A loop proline flanked by two arginines marks this site on a phage associated protein from Pseudomonadota, shown here as what may be a single domain. The binder is a helical miniprotein of 74 residues. All structures and outcomes below are predictions from models, and none has been checked by experiment.

Target sequence: MNRYAMRFAVIRFMPYVQTREFANIGIIITHPQSGCFDFKIEHRYSRLSRFFRRFDPPAYKAATRAFEKELQRIRNLAAHSAPDQIRAMPDHLTRPREALIMAAQPGVTLAPDRGQELNRLFDYFVARSFAKNQPEAELTRQIQAMLKPLQTAYPFKESTIGDPSGFHASIPLVQKAENGEIRKIIKPIYFGRKDPADIYYKSDKRIAGIKRLRRGGYIDRSEILFAYEPPERPDKAQEKALLDVSGDLEEQGIQLADNRSEGKIIRNFACG

Starting binder: GLTEEDKEEFDEKYEDYLKSMDDKFDRLEELLEEGKEDSEEKAEDVLDDPMDEQIDMSEIRQDYLVKMYESKHN

The predicted pose of the binder on its target:
Amino acid sequence: MNRYAMRFAVIRFMPYVQTREFANIGIIITHPQSGCFDFKIEHRYSRLSRFFRRFDPPAYKAATRAFEKELQRIRNLAAHSAPDQIRAMPDHLTRPREALIMAAQPGVTLAPDRGQELNRLFDYFVARSFAKNQPEAELTRQIQAMLKPLQTAYPFKESTIGDPSGFHASIPLVQKAENGEIRKIIKPIYFGRKDPADIYYKSDKRIAGIKRLRRGGYIDRSEILFAYEPPERPDKAQEKALLDVSGDLEEQGIQLADNRSEGKIIRNFACG
Amino acid sequence: GLTEEDKEEFDEKYEDYLKSMDDKFDRLEELLEEGKEDSEEKAEDVLDDPMDEQIDMSEIRQDYLVKMYESKHN
């Protein structure tokens, strides 16, 4: 079995340094013995725009282009460099600097296939980083998978509901009848953050949105369920918050179901 | 604030980390050249250590970036 020792670094997008929020968007890799310096950058930003509330597409495009140009120059340099110079190249790029995009997390990997290692690391660090940092999008995908084998009267799809020129909301799981009537809404909610106040704020915000859509007449007869992901090990404050918001939702005629343990409730809701 | 002492402390830690990565890389190459049956198990053991160090260094690096930002914008 042929394996290859390789050096790598992760490319990060970090628009808000003080919040420590970032997304992995790429990989730099070297195989010094063969003169290889290569990289892969995610130029699409649909996931980033959902994760970072004040995402700036032109700034992202400009920053990725500039960083890619730097990497292209280094790749050309590597073609004429000694192995010990090449193996140090990712390390130099990972030095801290104030920038929207930077290399970080220099490391070593053992590659079973030199030609595929860049893609393997990219899938590991970049694809998983987005899933880890967008739990409500992941929850939506889990619910969609739960619903797929079911024979629902109509499919659940993403839909924008409300006044196009006023209040409207994009809801990921909406069942519309053939005549356009909104029958059922499933709204995923991630409650797994450490601060119990987050549970209250997220619930309040979603209730307020439902109330506005009801006042507009868009969902008066719609059945609504919130499917939530709880904290992995909830403390007493988080448990109290979940109980309190469960009561708030019941008062609004909104069903609440734990996605981990109450899948039957979600499936029955979708089919009923 | 980011002080010269902060910069020197970070540089020392970061250079130690980079040297650790160099040492692990060299150890991996050595094991792969030997080609013994247990060399793959030993190589995988070398890799387990880098992940813990990467997590620790990532946090130290992030703390440094926050100090750098605050010194320029506060």
């Amino acid at each position: 079995m042929n394996r290859y020792a390789m050096r790598f670094a992760v490319i990060r997008f970090m628009p808000y340094v003080q919040t420590r929020e970032f997304a992995n968007i790429g990989i730099i890799i070297t195989h010094p013995q063969s003169g290889c310096f290569d990289f892969k950058i995610e130029h699409r930003y649909s996931r980033l725009s959902r994760f970072f509330r004040r995402f700036d597409p032109p700034a992202y495009k400009a920053a990725t282009r500039a960083f890619e140009k730097e990497l292209q120059r280094i790749r050309n340099l590597a073609a004429h460099s000694a192995p010990d110079q090449i193996r140090a190249m990712p390390d130099h790029l990972t030095r801290p600097r104030e920038a929207l995009i930077m290399a970080a997390q220099p490391g070593v990997t053992l590659a079973p296939d030199r030609g595929q290692e860049l893609n393997r690391l990219f899938d590991y660090f970049v694809a998983r980083s987005f899933a880890k940092n967008q739990p409500e999008a992941e929850l939506t995908r889990q619910i969609q998978a739960m619903l797929k084998p079911l024979q629902t009267a109509y499919p659940f799809k993403e839909s924008t509901i409300g006044d196009p020129s006023g209040f409207h909301a994009s809801i990921p799981l909406v069942q519309k009848a053939e005549n356009g009537e909104i029958r059922k809404i499933i709204k995923p909610i991630y409650f797994g953050r450490k601060d119990p106040a987050d549970i209250y704020y997220k619930s309040d915000k979603r209730i307020a949105g439902i109330k506005r859509l009801r006042r507009g007449g868009y969902i008066d007869r719609s059945e609504i369920l919130f499917a939530y992901e709880p904290p992995e090990r909830p403390d007493k404050a988080q448990e109290k918050a979940l109980l309190d918001v469960s009561g708030d939702l019941e008062e609004q005629g909104i069903q609440l179901a734990d996605n981990r343990s109450e899948g039957k409730i979600i499936r029955n809701f979708a089919c009923g | 604030g980011l002080t010269e002492e902060d910069k020197e402390e970070f540089d020392e830690k970061y250079e130690d980390y980079l040297k650790s990565m160099d040492d692990k890389f060299d150890r991996l190459e050595e094991l792969l050249e030997e080609g013994k049956e247990d060399s793959e198990e030993k190589a995988e053991d070398v890799l387990d250590d880098p992940m813990d160090e990467q997590i620790d260094m990532s946090e130290i690096r992030q703390d440094y970036l926050v100090k750098m930002y605050e010194s320029k914008h506060n």

Each variant carries substitutions in the binder and is compared with the running best, initially the starting design.

What does Phe25Lys do in the first helix, where the phenylalanine rests against target Ala5, Met6, Arg7, Pro32, Arg87 and Val108? Predicted affinity falls sharply, and the model cannot place the binder reliably. Lysine probably suits this patch poorly, removing a broad nonpolar surface and bringing positive charge near two arginines.

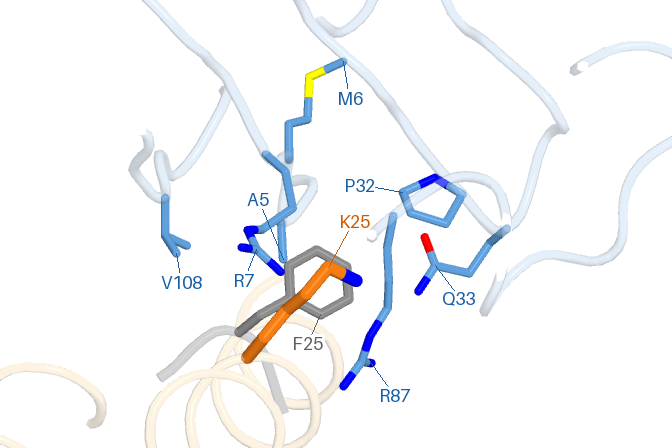
Phe25Lys, overlaid on the earlier pose by target Ala5, Arg7 and Arg87, with the old side chain gray, the new one orange and target residues blue. Each close-up shows one of several predicted models, with close polar atoms joined by dashes; the text goes by what most predictions agree on, which may be fewer bonds.

How does Phe25Leu/Gln54Ile fare, which alters the same ring and a third-helix glutamine that touches target Gln105 and hydrogen-bonds to the Pro106 backbone? The pair is predicted to be tolerated, but brings no gain and is not kept. Leu25 still meets target Ala5, Met6, Arg7 and Arg87, while Ile54 has no lasting contact. A smaller hydrophobic residue apparently does much of the ring's job.

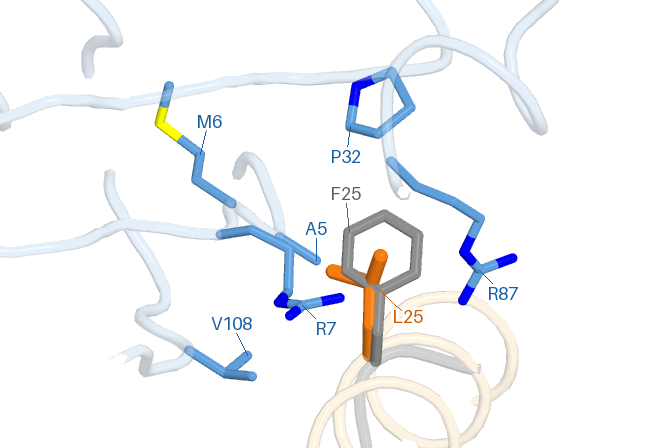
Phe25Leu by target Ala5, Met6, Arg7 and Arg87, with the old binder overlaid on the new pose.

What about Phe10Ile, early in the first helix, where the ring lies against target Pro96? This variant is far inferior by the score. Ile10 makes no stable contact, and binder Met68 also leaves the proline. Aromatic faces stack well on proline, and the shorter, branched isoleucine probably cannot reach it.

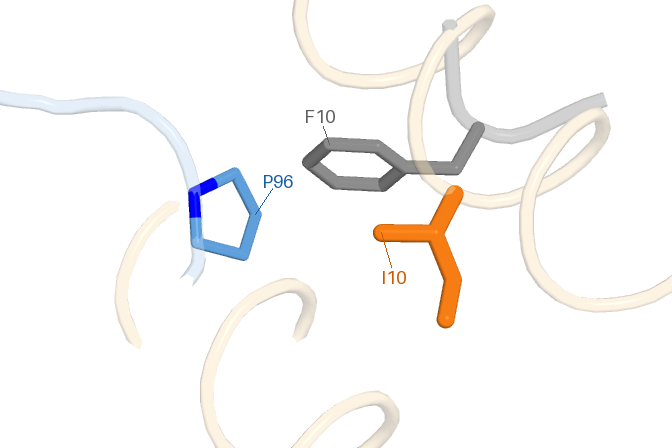
Phe10Ile beside target Pro96.

What follows from Asp26Asn/Glu29Leu/Glu40Gln/Asp63Asn? Binder Asp26 and Asp63 form salt bridges with target Arg87 and Arg20, Glu29 hydrogen-bonds to target Gln33, and Glu40 grazes target Met1 and Arg3. Predicted affinity is essentially unchanged, so the running best stays. Both asparagines hydrogen-bond to the same arginines, Gln40 bonds to the target's Met1 backbone, and Leu29 only brushes the surface. Neutral hydrogen bonds seem able to stand in for these charge pairs.

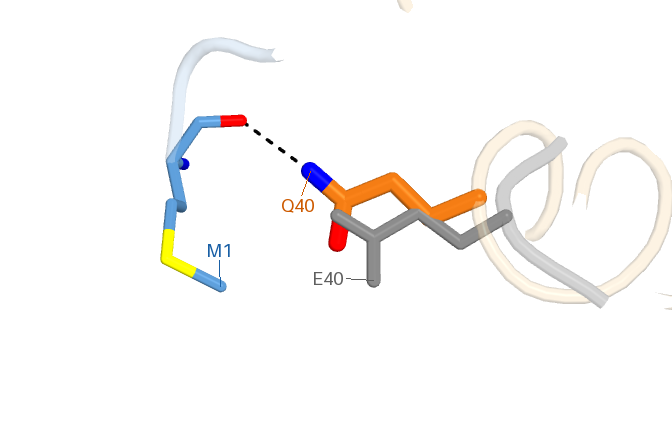
Glu40Gln near target Met1, with the old binder overlaid on the new pose.

And Ser58Asp/Arg61Tyr, in the third helix? The serine hydrogen-bonds to target Arg12, while the arginine bonds to the backbone of target Thr94 and Ala103 and lies against Pro96 and Ala104. The pair is predicted to be advantageous and becomes the running best. Asp58 forms a salt bridge with target Arg12 and touches Gln105. Tyr61 keeps the Thr94 bond and covers target Pro96, Met102 and Ala104. Charge pairing and aromatic packing may both help, though their shares cannot be separated.

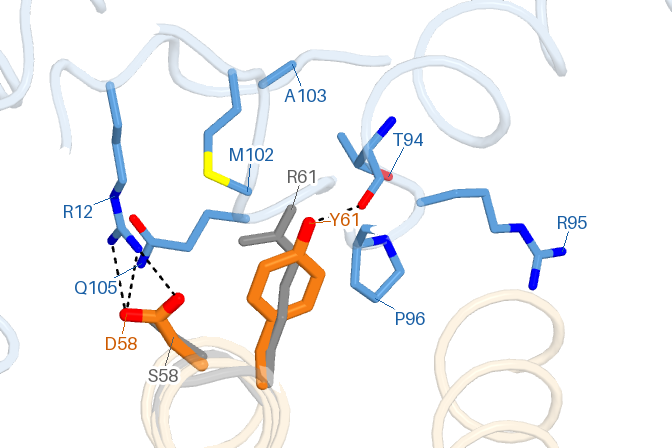
Arg61Tyr and Ser58Asp among target Arg12, Thr94, Pro96 and Met102, with the old binder overlaid on the new pose.

What happens when Asp63Glu lengthens the third-helix acid paired with target Arg20? The substitution is predicted to be tolerated, without improving on the running best. Glu63 hardly meets the arginine, which suggests that this salt bridge contributes little.

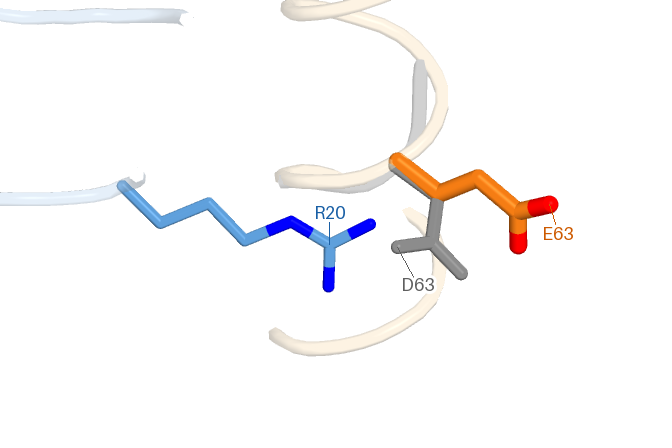
Asp63Glu beside target Arg20.

What comes of Phe10Lys/Leu32Lys, replacing the ring on target Pro96 and a first-helix leucine against target Arg3, Tyr4, Ala5 and Leu110? Predicted affinity is much lower. Lys10 finds no lasting partner, and Lys32 touches only target Met1. Losing the ring could be enough, given Phe10Ile, so the cost of Lys32 remains uncertain.

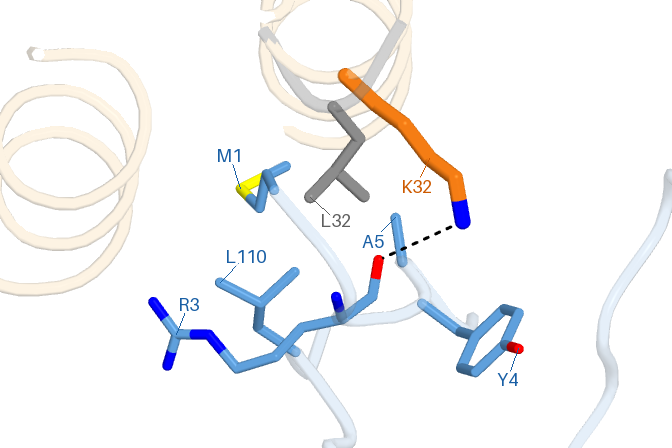
Leu32Lys near target Met1, Arg3, Tyr4, Ala5 and Leu110.

How does Asp22Ser/Leu32Met/Gln54Leu/Ile55Glu compare? Binder Asp22 pairs with target Arg7 and Arg87 but lies near the like-charged Asp91. Leu32 sits as just described, Gln54 now bonds to the target's Gln105 backbone, and Ile55 has no regular partner. Predicted affinity rises, and all four substitutions are carried forward. Ser22 hydrogen-bonds to target Arg87, Met32 meets target Arg3 and Leu110, and Leu54 rests on target Phe8 and Gln105. Glu55 makes no stable contact in this model. Relieved repulsion and new nonpolar packing are plausible reasons, but neither is isolated.

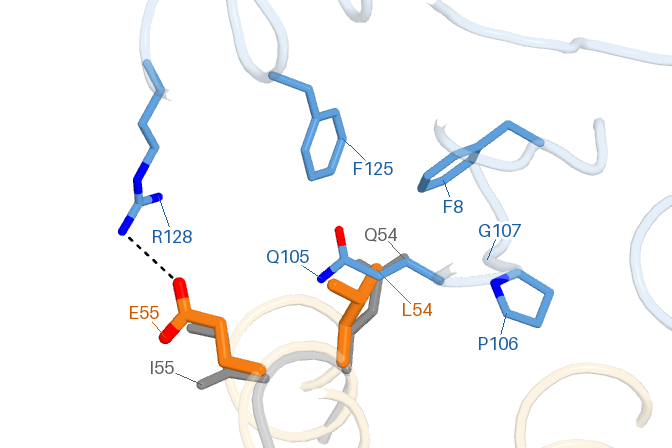
Gln54Leu and Ile55Glu near target Phe8, Gln105, Phe125 and Arg128.

What is the effect of Leu28His, at a first-helix position lying against target Leu110? It is predicted to be severely damaging. His28 touches target Ala5 and Leu110, but binder Met32 loses its contacts and Glu40 loses a salt bridge to target Arg3. The rigid, polar ring may disturb its neighbors, although contacts gained elsewhere leave the explanation incomplete.

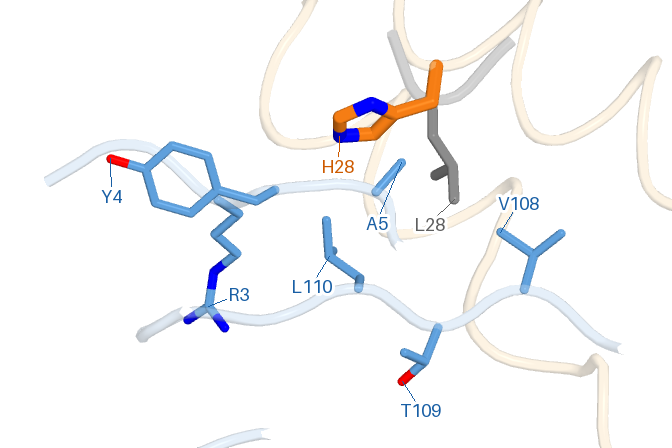
Leu28His near target Ala5, Val108 and Leu110.

Where does Glu15Gly/Phe25Trp/Met32Phe/Tyr64Val lead? Binder Glu15 pairs with target Arg95, Phe25 covers the patch around target Ala5, Met32 touches target Arg3 and Leu110, and Tyr64 lies on target Pro96. The variant is inferior by the score. Trp25 keeps the same partners and Phe32 meets target Met1, Tyr4, Ala5 and Leu110, but Gly15 and Val64 lose touch. Those losses, or glycine's tendency to loosen a helix, may be responsible.

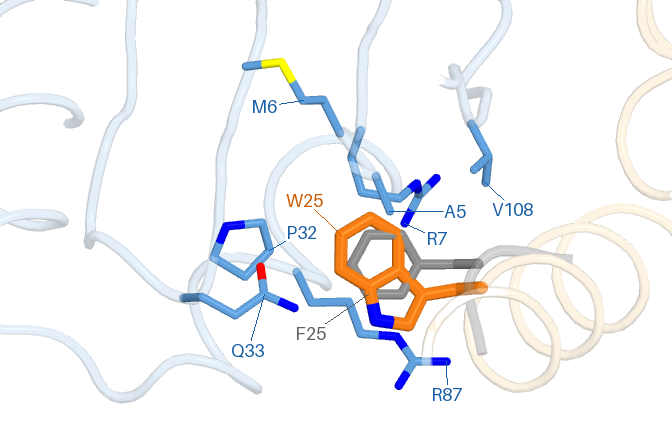
Phe25Trp among target Ala5, Arg7, Pro32, Arg87 and Val108.

What does Met51Phe bring to the loop before the third helix, where methionine touches target Tyr124 and Phe125? Predicted affinity is higher, making this the running best. Phe51 keeps both partners and adds target Phe8 and Leu121, while binder Pro50 gains a backbone hydrogen bond to target Tyr124. The ring probably fills this aromatic-rich patch more fully.

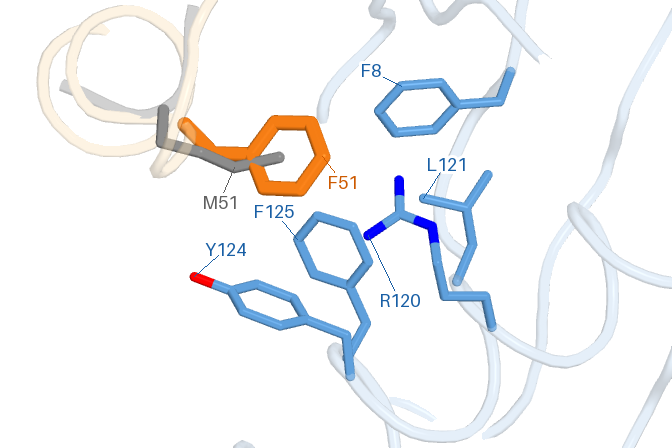
Met51Phe among target Phe8, Leu121, Tyr124 and Phe125.

What of Ser22Asn/Phe25His/Glu29Asn/Met57His? Binder Ser22 bonds to target Arg87, Phe25 occupies its usual patch, Glu29 skims target Ala5 and Gln33, and Met57 has no consistent partner. Predicted affinity falls. Asn22 bonds to target Arg7, and His25 keeps the ring's contacts while adding a bond to the target's Ala5 backbone. Asn29 and His57 stay marginal. A more polar ring may suit the patch less well, but the contacts give no clear cause.

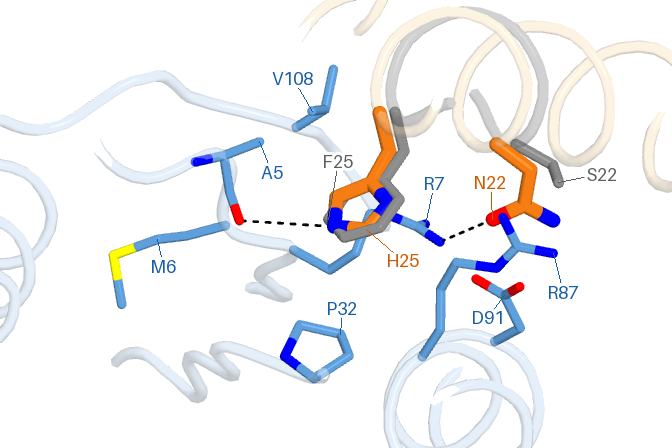
Phe25His and Ser22Asn near target Ala5, Arg7, Arg87 and Asp91.

How does the binder respond to Asp26Glu/Glu29Asn/Phe51Met/Tyr64Ile? Its Asp26 pairs with target Arg87, Glu29 skims target Gln33, Phe51 sits in the aromatic patch, and Tyr64 rests on target Pro96. The combination is predicted to be highly damaging. Glu26 keeps the salt bridge, Asn29 bonds to target Gln33 and Ile64 still reaches the proline, but Met51 gives up target Phe8 and Leu121. Undoing Met51Phe probably explains part of the drop.

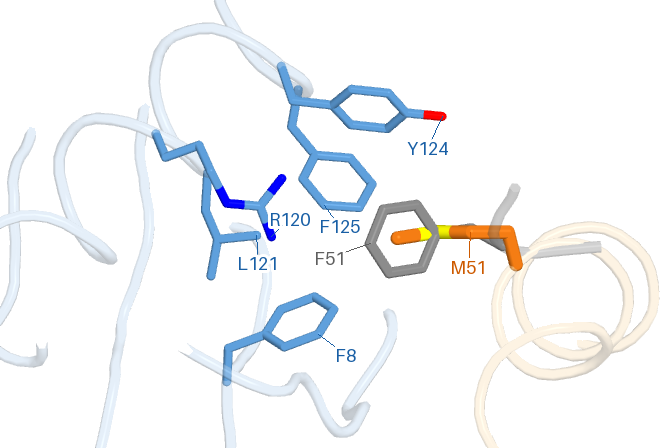
Phe51Met among target Phe8, Leu121, Tyr124 and Phe125.

And what about Phe25Tyr/Phe51Met/Glu55Ile/Asp58Ser? Both phenylalanines occupy their patches, Glu55 now pairs with target Arg128, and Asp58 with target Arg12. By the score, the variant is greatly inferior. Tyr25 keeps the same partners, but Met51 again covers less, Ile55 loses contact and Ser58 offers target Arg12 only a hydrogen bond. Reversing three retained substitutions is the likely cause, leaving tyrosine's own effect unknown.

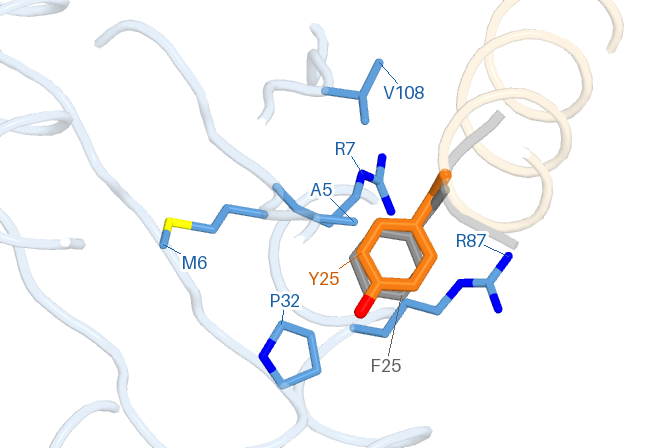
Phe25Tyr among target Ala5, Arg7, Pro32, Arg87 and Val108.

What results from Tyr14Arg/Met32Glu/Asp52Glu/Leu54Gln? Binder Tyr14 hydrogen-bonds to target Thr94, Met32 touches target Arg3 and Leu110, Asp52 has no regular contact, and Leu54 lies on target Phe8, Gln105 and Phe125. Predicted affinity is lower. Arg14 bonds to target Asp91, Thr94 and Gln105 but approaches the positive Arg95. Glu32 gains hydrogen bonds while leaving target Leu110, Glu52 stays unengaged, and Gln54 only grazes the surface. Repulsion and lost nonpolar packing may outweigh the new bonds.

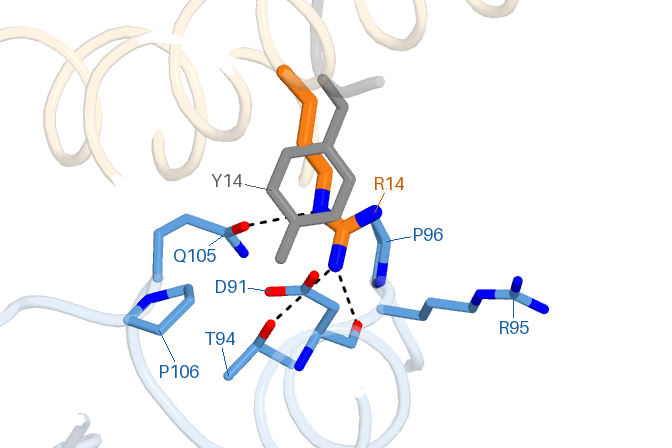
Tyr14Arg near target Asp91, Thr94, Arg95 and Gln105.

How does Leu18Tyr/Gln62Tyr perform, replacing a first-helix leucine on target Asp91 and Pro106 and a third-helix glutamine on target Phe22? Predicted affinity falls steeply. Tyr18 keeps its partners and adds hydrogen bonds to target Asp91 and Thr94, while Tyr62 spreads over target Met14, Arg20 and Phe22 and bonds to the Val17 backbone. These richer contacts do not explain the outcome.

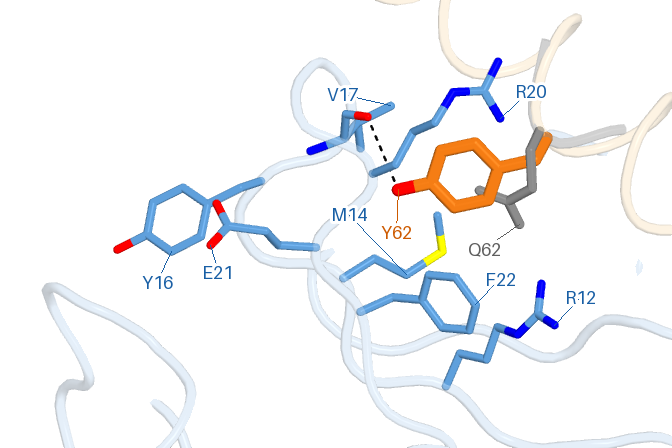
Gln62Tyr near target Met14, Val17, Arg20 and Phe22.

The best design overall is the one completed by Met51Phe. It carries Asp22Ser/Leu32Met/Met51Phe/Gln54Leu/Ile55Glu/Ser58Asp/Arg61Tyr, has a confidently modelled interface, and is far superior to the start by the score.

Final binder: GLTEEDKEEFDEKYEDYLKSMSDKFDRLEELMEEGKEDSEEKAEDVLDDPFDELEDMDEIYQDYLVKMYESKHN

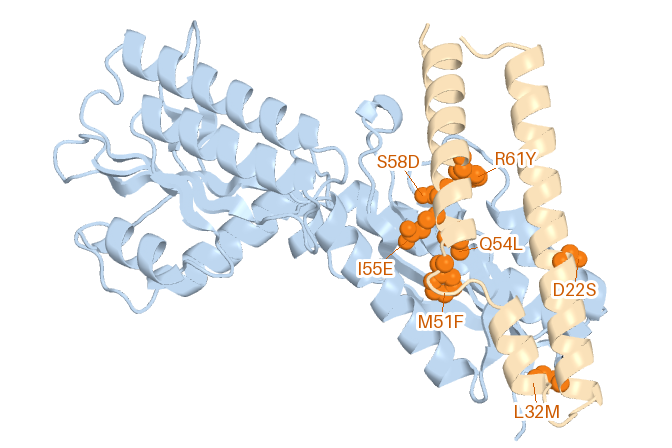
The final complex, with the target pale blue, the binder pale orange and side chains that differ from the start as orange spheres.

For this target, the predictions favor nonpolar packing at several separate patches. Single substitutions give the clearest evidence, supporting binder Phe10 on target Pro96, Leu28 on target Leu110, and Phe51 among target Phe8, Leu121, Tyr124 and Phe125. Binder position 25 needs a hydrophobic side chain, with phenylalanine retained and leucine apparently acceptable.

Evidence from combined substitutions also favors binder Tyr61 over target Pro96 and Met102, Leu54 by target Phe8, Asp58 facing target Arg12, and a neutral Ser22 near target Asp91. The charges at binder positions 26 and 63 appear more negotiable. The predictions argue against lysine at 25, histidine at 28, removing the ring at 10 or 51, and introducing tyrosines at 18 and 62 together, however many contacts they seem to add.